Student: The target is a ketosteroid isomerase-like protein: MTPRKTNLFATPDEAEHAFYEALETGDLAQLMEVWSDDDEIVCIHPGGQRLIGHDAVQSSWQEILSNAPVPIRPTRQHAMQSMMNAVHTVVEQLTVDTEQGQQIVNCYATNVFHKGTSGWRLVLHHSSQAPDDLGPTDRQDMPDLLH

The starting minibinder is: HEMSEEERERRREKREILEELREMLRYYKAKLAELEASGEISEEERRRIAAMIGVLIYLIKIYEAMLAQ

The predicted pose of the binder on its target:
Amino acid sequence: MTPRKTNLFATPDEAEHAFYEALETGDLAQLMEVWSDDDEIVCIHPGGQRLIGHDAVQSSWQEILSNAPVPIRPTRQHAMQSMMNAVHTVVEQLTVDTEQGQQIVNCYATNVFHKGTSGWRLVLHHSSQAPDDLGPTDRQDMPDLLH
Amino acid sequence: HEMSEEERERRREKREILEELREMLRYYKAKLAELEASGEISEEERRRIAAMIGVLIYLIKIYEAMLAQ
Repeated sequence: MTPRKTNLFATPDEAEHAFYEALETGDLAQLMEVWSDDDEIVCIHPGGQRLIGHDAVQSSWQEILSNAPVPIRPTRQHAMQSMMNAVHTVVEQLTVDTEQGQQIVNCYATNVFHKGTSGWRLVLHHSSQAPDDLGPTDRQDMPDLLH
Repeated sequence: HEMSEEERERRREKREILEELREMLRYYKAKLAELEASGEISEEERRRIAAMIGVLIYLIKIYEAMLAQ
């Protein structure tokens, strides 16, 4: 039996924000509130195997968060939405402070949400490491054009 | 040989990054321990260093997984 949900996410964006906020604070209980009650949920960590179901997903995040919070900044969201489903792709930024200054490591993530009776919930999270140079679609600058 | 030279170079680069990440993790763990022992760490500084440690551990796991495949 899955735990009763206590938060209502009125939009996929609210659910996505709660997901990354839970990682930033290291709050496993809040993180699992974002996931759907459906035991068919899927999580794939970068380079990792496909995890299916609450036990596998929760155990993987518990292991990650037991060390420390993992602040990940989602950027450059692209969203496709129907009445009951939303697919977001984001560039996940992880920031590392080095002797040479701040360095950014990017992952691409796909987050899939389903609208249920308890609001929008995450049903799939798939993350993979992105290239250091993200290419023209994801550069923050406008194309290098002289006006 | 079973691996192309391009694949060997990419794996070497990943190993170099992994070693850098491990070195940084040791640095931040030592820094946190030193500051806690002195009793002069602010809550803000503790959170910043903890976040850095978390990010580094996460990245190390990613690179270890990629190199194991």

All structures and effects here are computed predictions, not experimental measurements.

Would the binder substitution Ile62Met disrupt binding?

Tutor: No, it greatly enhances predicted binding. Ile62, on the binder's second helix, rests against target Pro46. Methionine keeps that contact and also reaches target Gln129, probably because it is longer and more flexible. This mutant becomes the baseline.

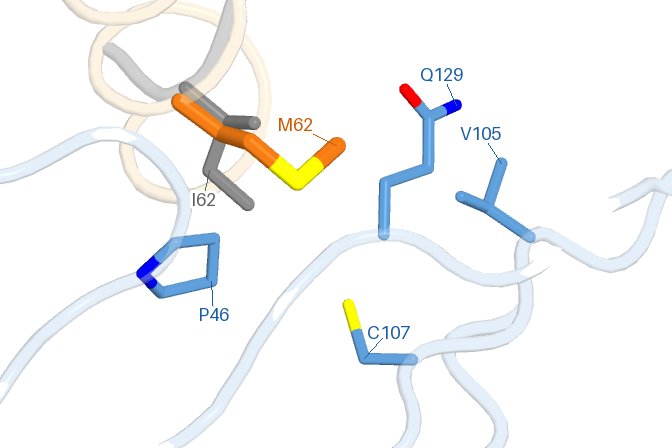
Ile62Met, with the old side chain gray, the new one orange, and target Pro46, Val105, Cys107 and Gln129 blue. These views use one predicted model apiece and draw its polar contacts as dashes; the text counts only contacts that most of the models share.

Student: Would Tyr28His/Met52Leu/Lys61His be a stronger or a weaker candidate?

Tutor: Much weaker, the predictions suggest. In the baseline, Tyr28 hydrogen-bonds to target Asp97's backbone, Met52 lies against target Val96 and Asp97, and Lys61 forms a salt bridge with target Glu63. The mutant cannot be placed reliably, and any of the substitutions could be responsible.

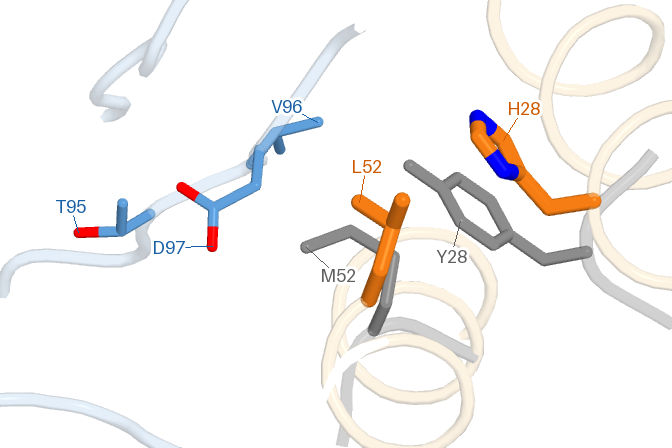
Met52Leu and Tyr28His beside target Thr95, Val96 and Asp97.

Student: Can you tell me whether Lys14Arg/Ile57Glu damages the interface?

Tutor: Yes, predicted binding suffers badly. Binder Lys14 has no stable contact, while Ile57 leans on target Asn67. A charge replacing that nonpolar contact may be costly, but neither substitution is tested alone.

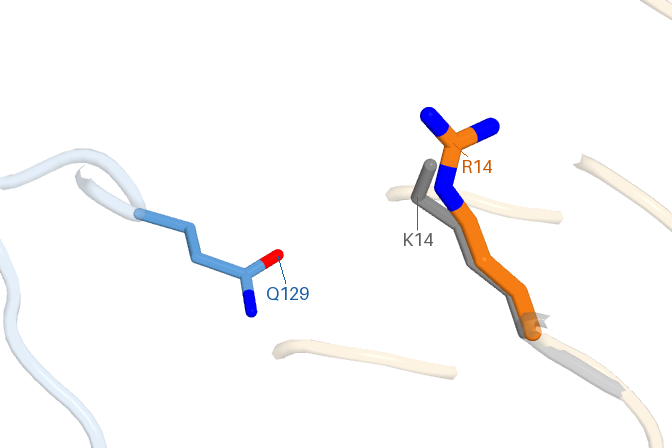
Lys14Arg overlaid on the baseline pose, near target Gln129.

Student: Would Tyr58Leu disrupt binding?

Tutor: Yes, modelled binding is severely disrupted. Tyr58, on the second helix, nestles among target Pro46, Trp61, Ile64, Val70, Ile72 and Leu94. Leucine is nonpolar too, but presumably cannot fill this pocket as a broad ring does.

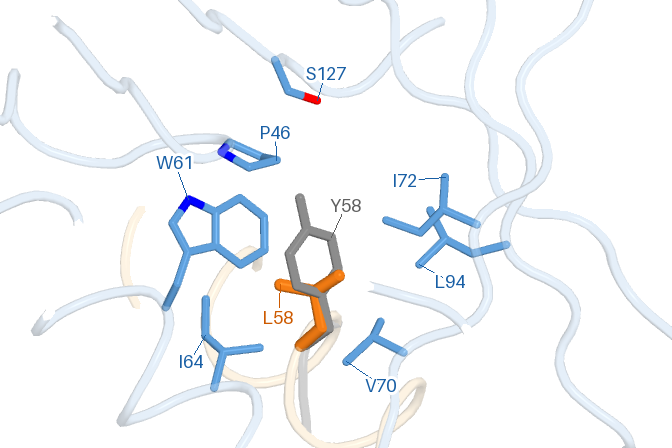
Tyr58Leu overlaid on the baseline pose, among target Pro46, Trp61, Ile64, Val70, Ile72 and Leu94.

Student: Is Tyr58His/Gln69Ile stronger or weaker?

Tutor: Far weaker in the predictions, with no convincing bound arrangement. Histidine is probably too small and polar for that pocket, and isoleucine's side chain cannot replace Gln69's hydrogen bond to target Gly47's backbone. Either could contribute.

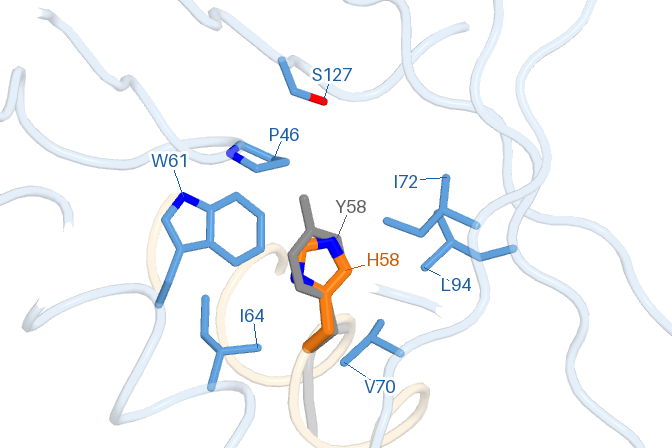
Tyr58His overlaid on the baseline pose, among target Pro46, Ile64, Val70 and Leu94.

Student: Does Met52Tyr/Tyr63Ser damage the interface?

Tutor: Yes, binding is expected to suffer greatly. A rigid ring may fit poorly where Met52 meets target Val96 and Asp97, and serine may be too short to keep Tyr63's hydrogen bond to target Gln129. Without a dependable complex, both remain guesses.

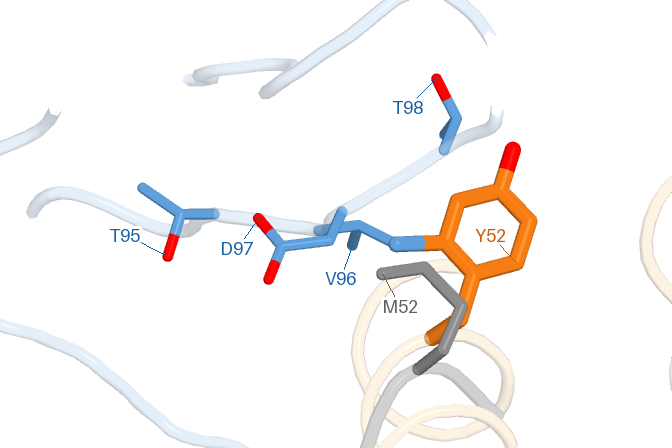
Met52Tyr beside target Thr95, Val96, Asp97 and Thr98.

Student: Would Leu56Ile disrupt binding?

Tutor: No, predicted binding looks undisturbed. Either side chain only grazes target Val96, so the branching seems unimportant. The baseline stays.

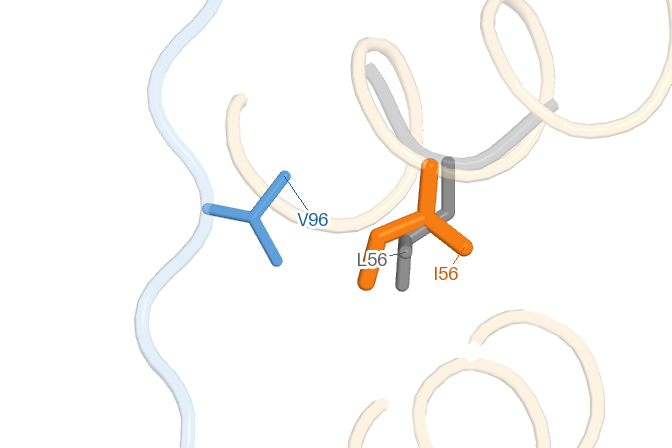
Leu56Ile beside target Val96.

Student: Would Lys14Tyr/Met52Gln be a stronger or a weaker candidate?

Tutor: Stronger, the predictions suggest. Gln52 keeps methionine's packing and adds hydrogen bonds to the backbone of target Thr95 and Asp97. An amide both donates and accepts, which plausibly suits an exposed strand edge. Tyr14 brushes target Gln129 and may also contribute. Both carry forward.

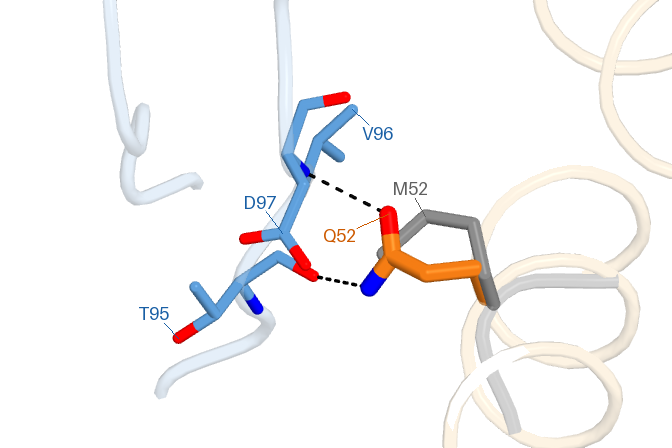
Met52Gln beside target Thr95, Val96 and Asp97.

Student: Can you tell me whether Gln52Met/Gly54Ala damages the interface?

Tutor: Yes, computed binding suffers heavily. Methionine gives up those backbone hydrogen bonds, yet earlier baselines accommodate it, so suspicion also falls on alanine. Binder Gly54 skims target Ala68, Pro69 and Val70, where even a methyl group may not fit.

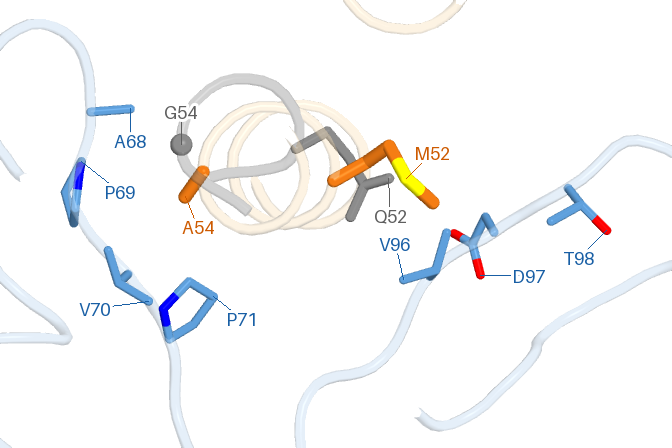
Gln52Met and Gly54Ala near target Ala68, Pro69, Val70, Val96 and Asp97.

Student: Would Leu21Phe/Ala50Leu/Ala51Gly disrupt binding?

Tutor: No, it enhances predicted binding. Leu21, on the first helix, has no lasting contact, whereas the larger phenylalanine reaches target Val96 and Gln103. Binder position 50 stays marginal, and Gly51 touches target Pro71 more lightly than alanine does. The ring's added packing is a plausible cause, though not isolated. This is the new baseline.

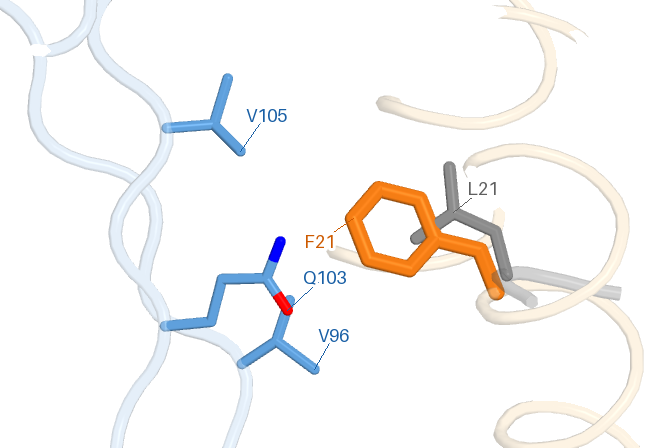
Leu21Phe near target Val96, Gln103 and Val105.

Student: Is Met24Ala/Val55Ala stronger or weaker?

Tutor: Neither; it is predicted to be about equivalent. Ala24 keeps target Thr98 but loses Val96, and Ala55 only grazes target Pro71 and Leu94, where valine sits snugly. A new hydrogen bond from binder Glu20 to target Thr98 may compensate. The baseline stays.

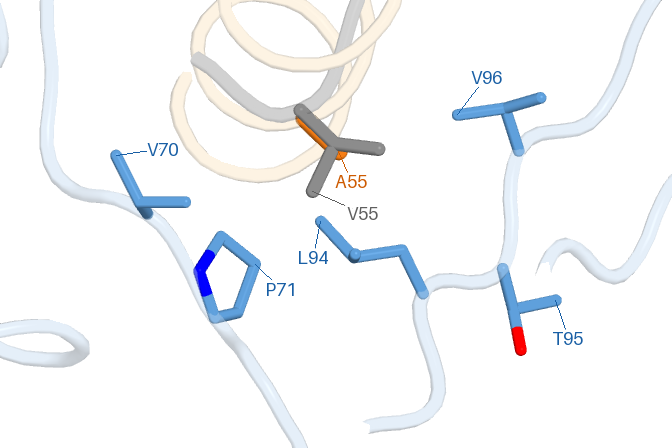
Val55Ala near target Pro71, Leu94 and Val96.

Student: Does Ile53Tyr/Val55Phe damage the interface?

Tutor: Yes, predicted binding falls sharply. Val55 already fits against target Pro71 and Leu94, so phenylalanine may overcrowd that spot. Ile53 has only a glancing contact with target Ala68, but without a trustworthy pose, its substitution cannot be cleared.

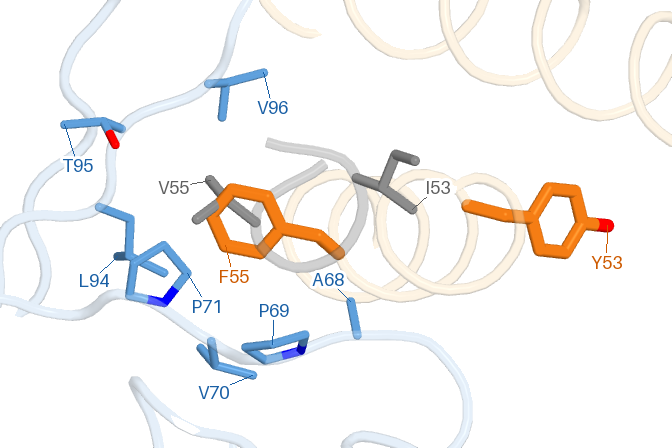
Val55Phe and Ile53Tyr near target Ala68, Pro71 and Leu94.

Student: Would Val55Ile/Tyr58Phe/Ala65Ser disrupt binding?

Tutor: No, modelled binding looks undisturbed. Phe58 retains most of the pocket contacts, suggesting that the ring matters more than the hydroxyl. Ile55 adds target Val70, and Ser65 sits against target Gly47 as alanine does. Nothing carries forward.

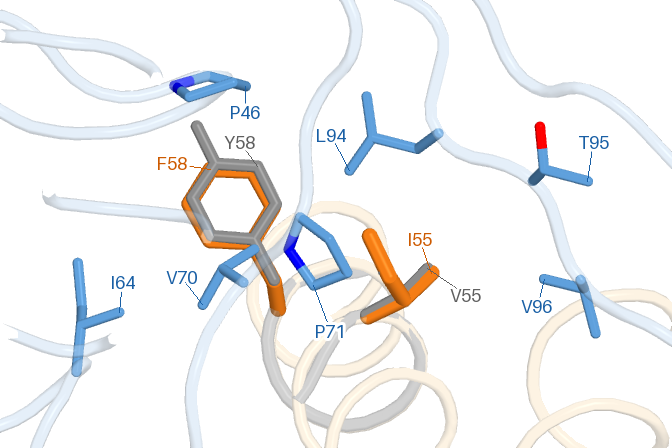
Tyr58Phe and Val55Ile among target Pro46, Ile64, Val70, Pro71 and Leu94.

Student: Would Val55Ala/Lys61Asp/Met66Leu be stronger or weaker?

Tutor: Neither; the predictions put it about level, so the baseline stands. Ala55 loosens its packing and Asp61 loses the salt bridge to target Glu63, while Leu66 keeps target Gln129 and adds Gly47. That salt bridge appears dispensable here.

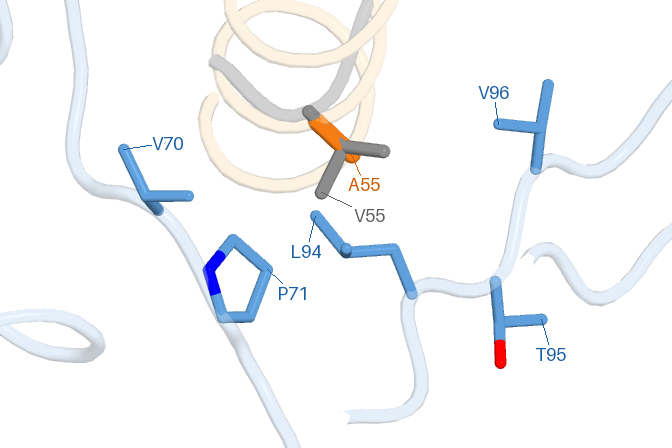
Val55Ala beside target Val70, Pro71, Leu94 and Thr95.

Student: Can you tell me whether Tyr28Leu/Val55Glu damages the interface?

Tutor: Yes, binding is expected to suffer. Leu28 loses the hydrogen bond to target Asp97 and finds no other steady contact. Glu55 gains one to target Thr95's backbone, but that may not repay placing a charge against nonpolar target Pro71 and Leu94.

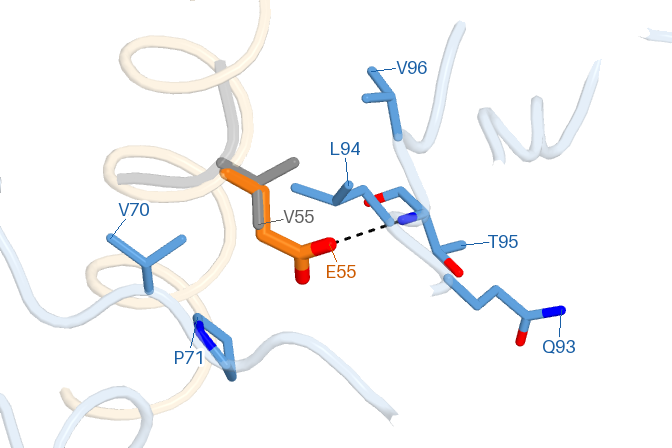
Val55Glu near target Pro71, Leu94 and Thr95.

Student: Would Met24Ala/Tyr27Gln/Tyr28Phe disrupt binding?

Tutor: No, computed binding looks about the same. On the first helix, Phe28 trades the hydrogen bond for packing against target Asp97, Ala24 loses target Val96, and Gln27 gains a hydrogen bond to target Glu99. Gains and losses may cancel, and the baseline stays.

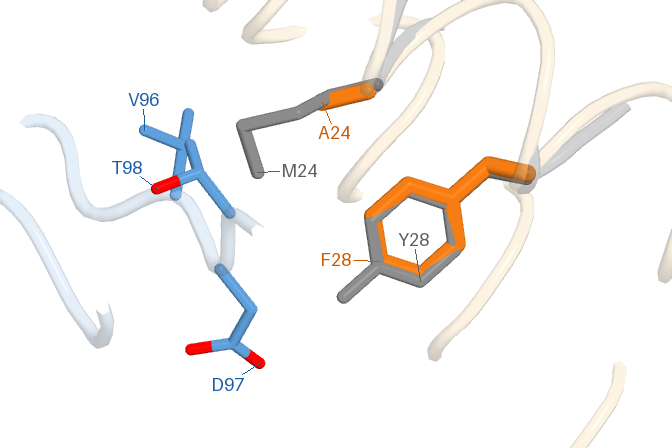
Met24Ala and Tyr28Phe beside target Val96, Asp97 and Thr98.

Student: Is Tyr28Phe/Arg47Lys/Met66Leu stronger or weaker?

Tutor: Neither; predicted binding seems equivalent, and the mutant is not kept. Phe28 merely brushes target Asp97, again suggesting that tyrosine's hydrogen bond is optional. Binder position 47 has no stable contact either way, and Leu66 meets target Gln129 as methionine does.

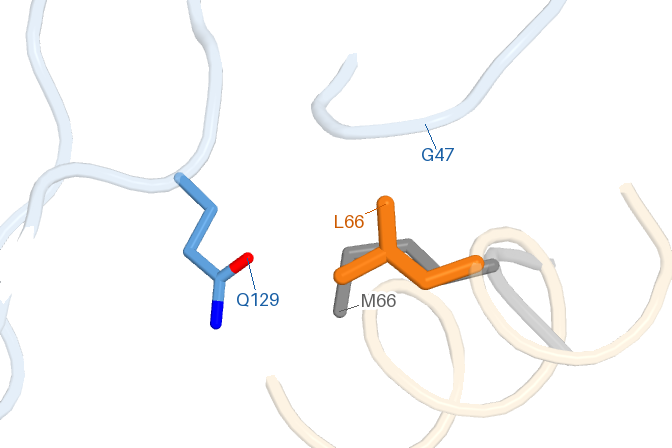
Met66Leu near target Gly47 and Gln129.

Student: Which design is best overall?

Tutor: The one carrying Lys14Tyr/Leu21Phe/Ala50Leu/Ala51Gly/Met52Gln/Ile62Met, which has a confidently modelled interface and far better predicted binding than the start: HEMSEEERERRREYREILEEFREMLRYYKAKLAELEASGEISEEERRRILGQIGVLIYLIKMYEAMLAQ

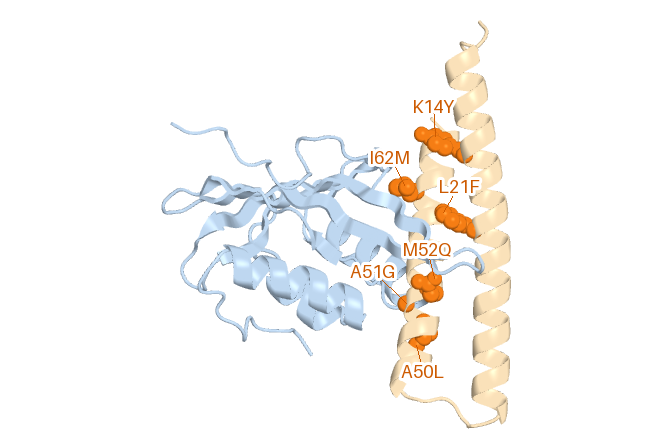
The final complex, with the target pale blue, the binder pale orange, and side chains that differ from the start as orange spheres.

Student: What does this target want from a binder?

Tutor: On the binder's second helix, the predictions favor tyrosine or phenylalanine at 58, filling the pocket around target Pro46, Ile64, Val70 and Leu94. They favor methionine at 62, reaching target Pro46 and Gln129, and a small or medium nonpolar residue at 55. Along the target strand from Thr95 to Asp97, they favor glutamine at binder position 52 for backbone hydrogen bonds and phenylalanine at 21 for packing, although each arrives with other substitutions.

Binder Lys61's salt bridge and Tyr28's hydroxyl look negotiable. The predictions argue against leucine at 58 and, less certainly because the substitutions come in combination, against histidine at 58, enlarging Gly54, a bulky ring at 55, or a negative charge at 55 or 57.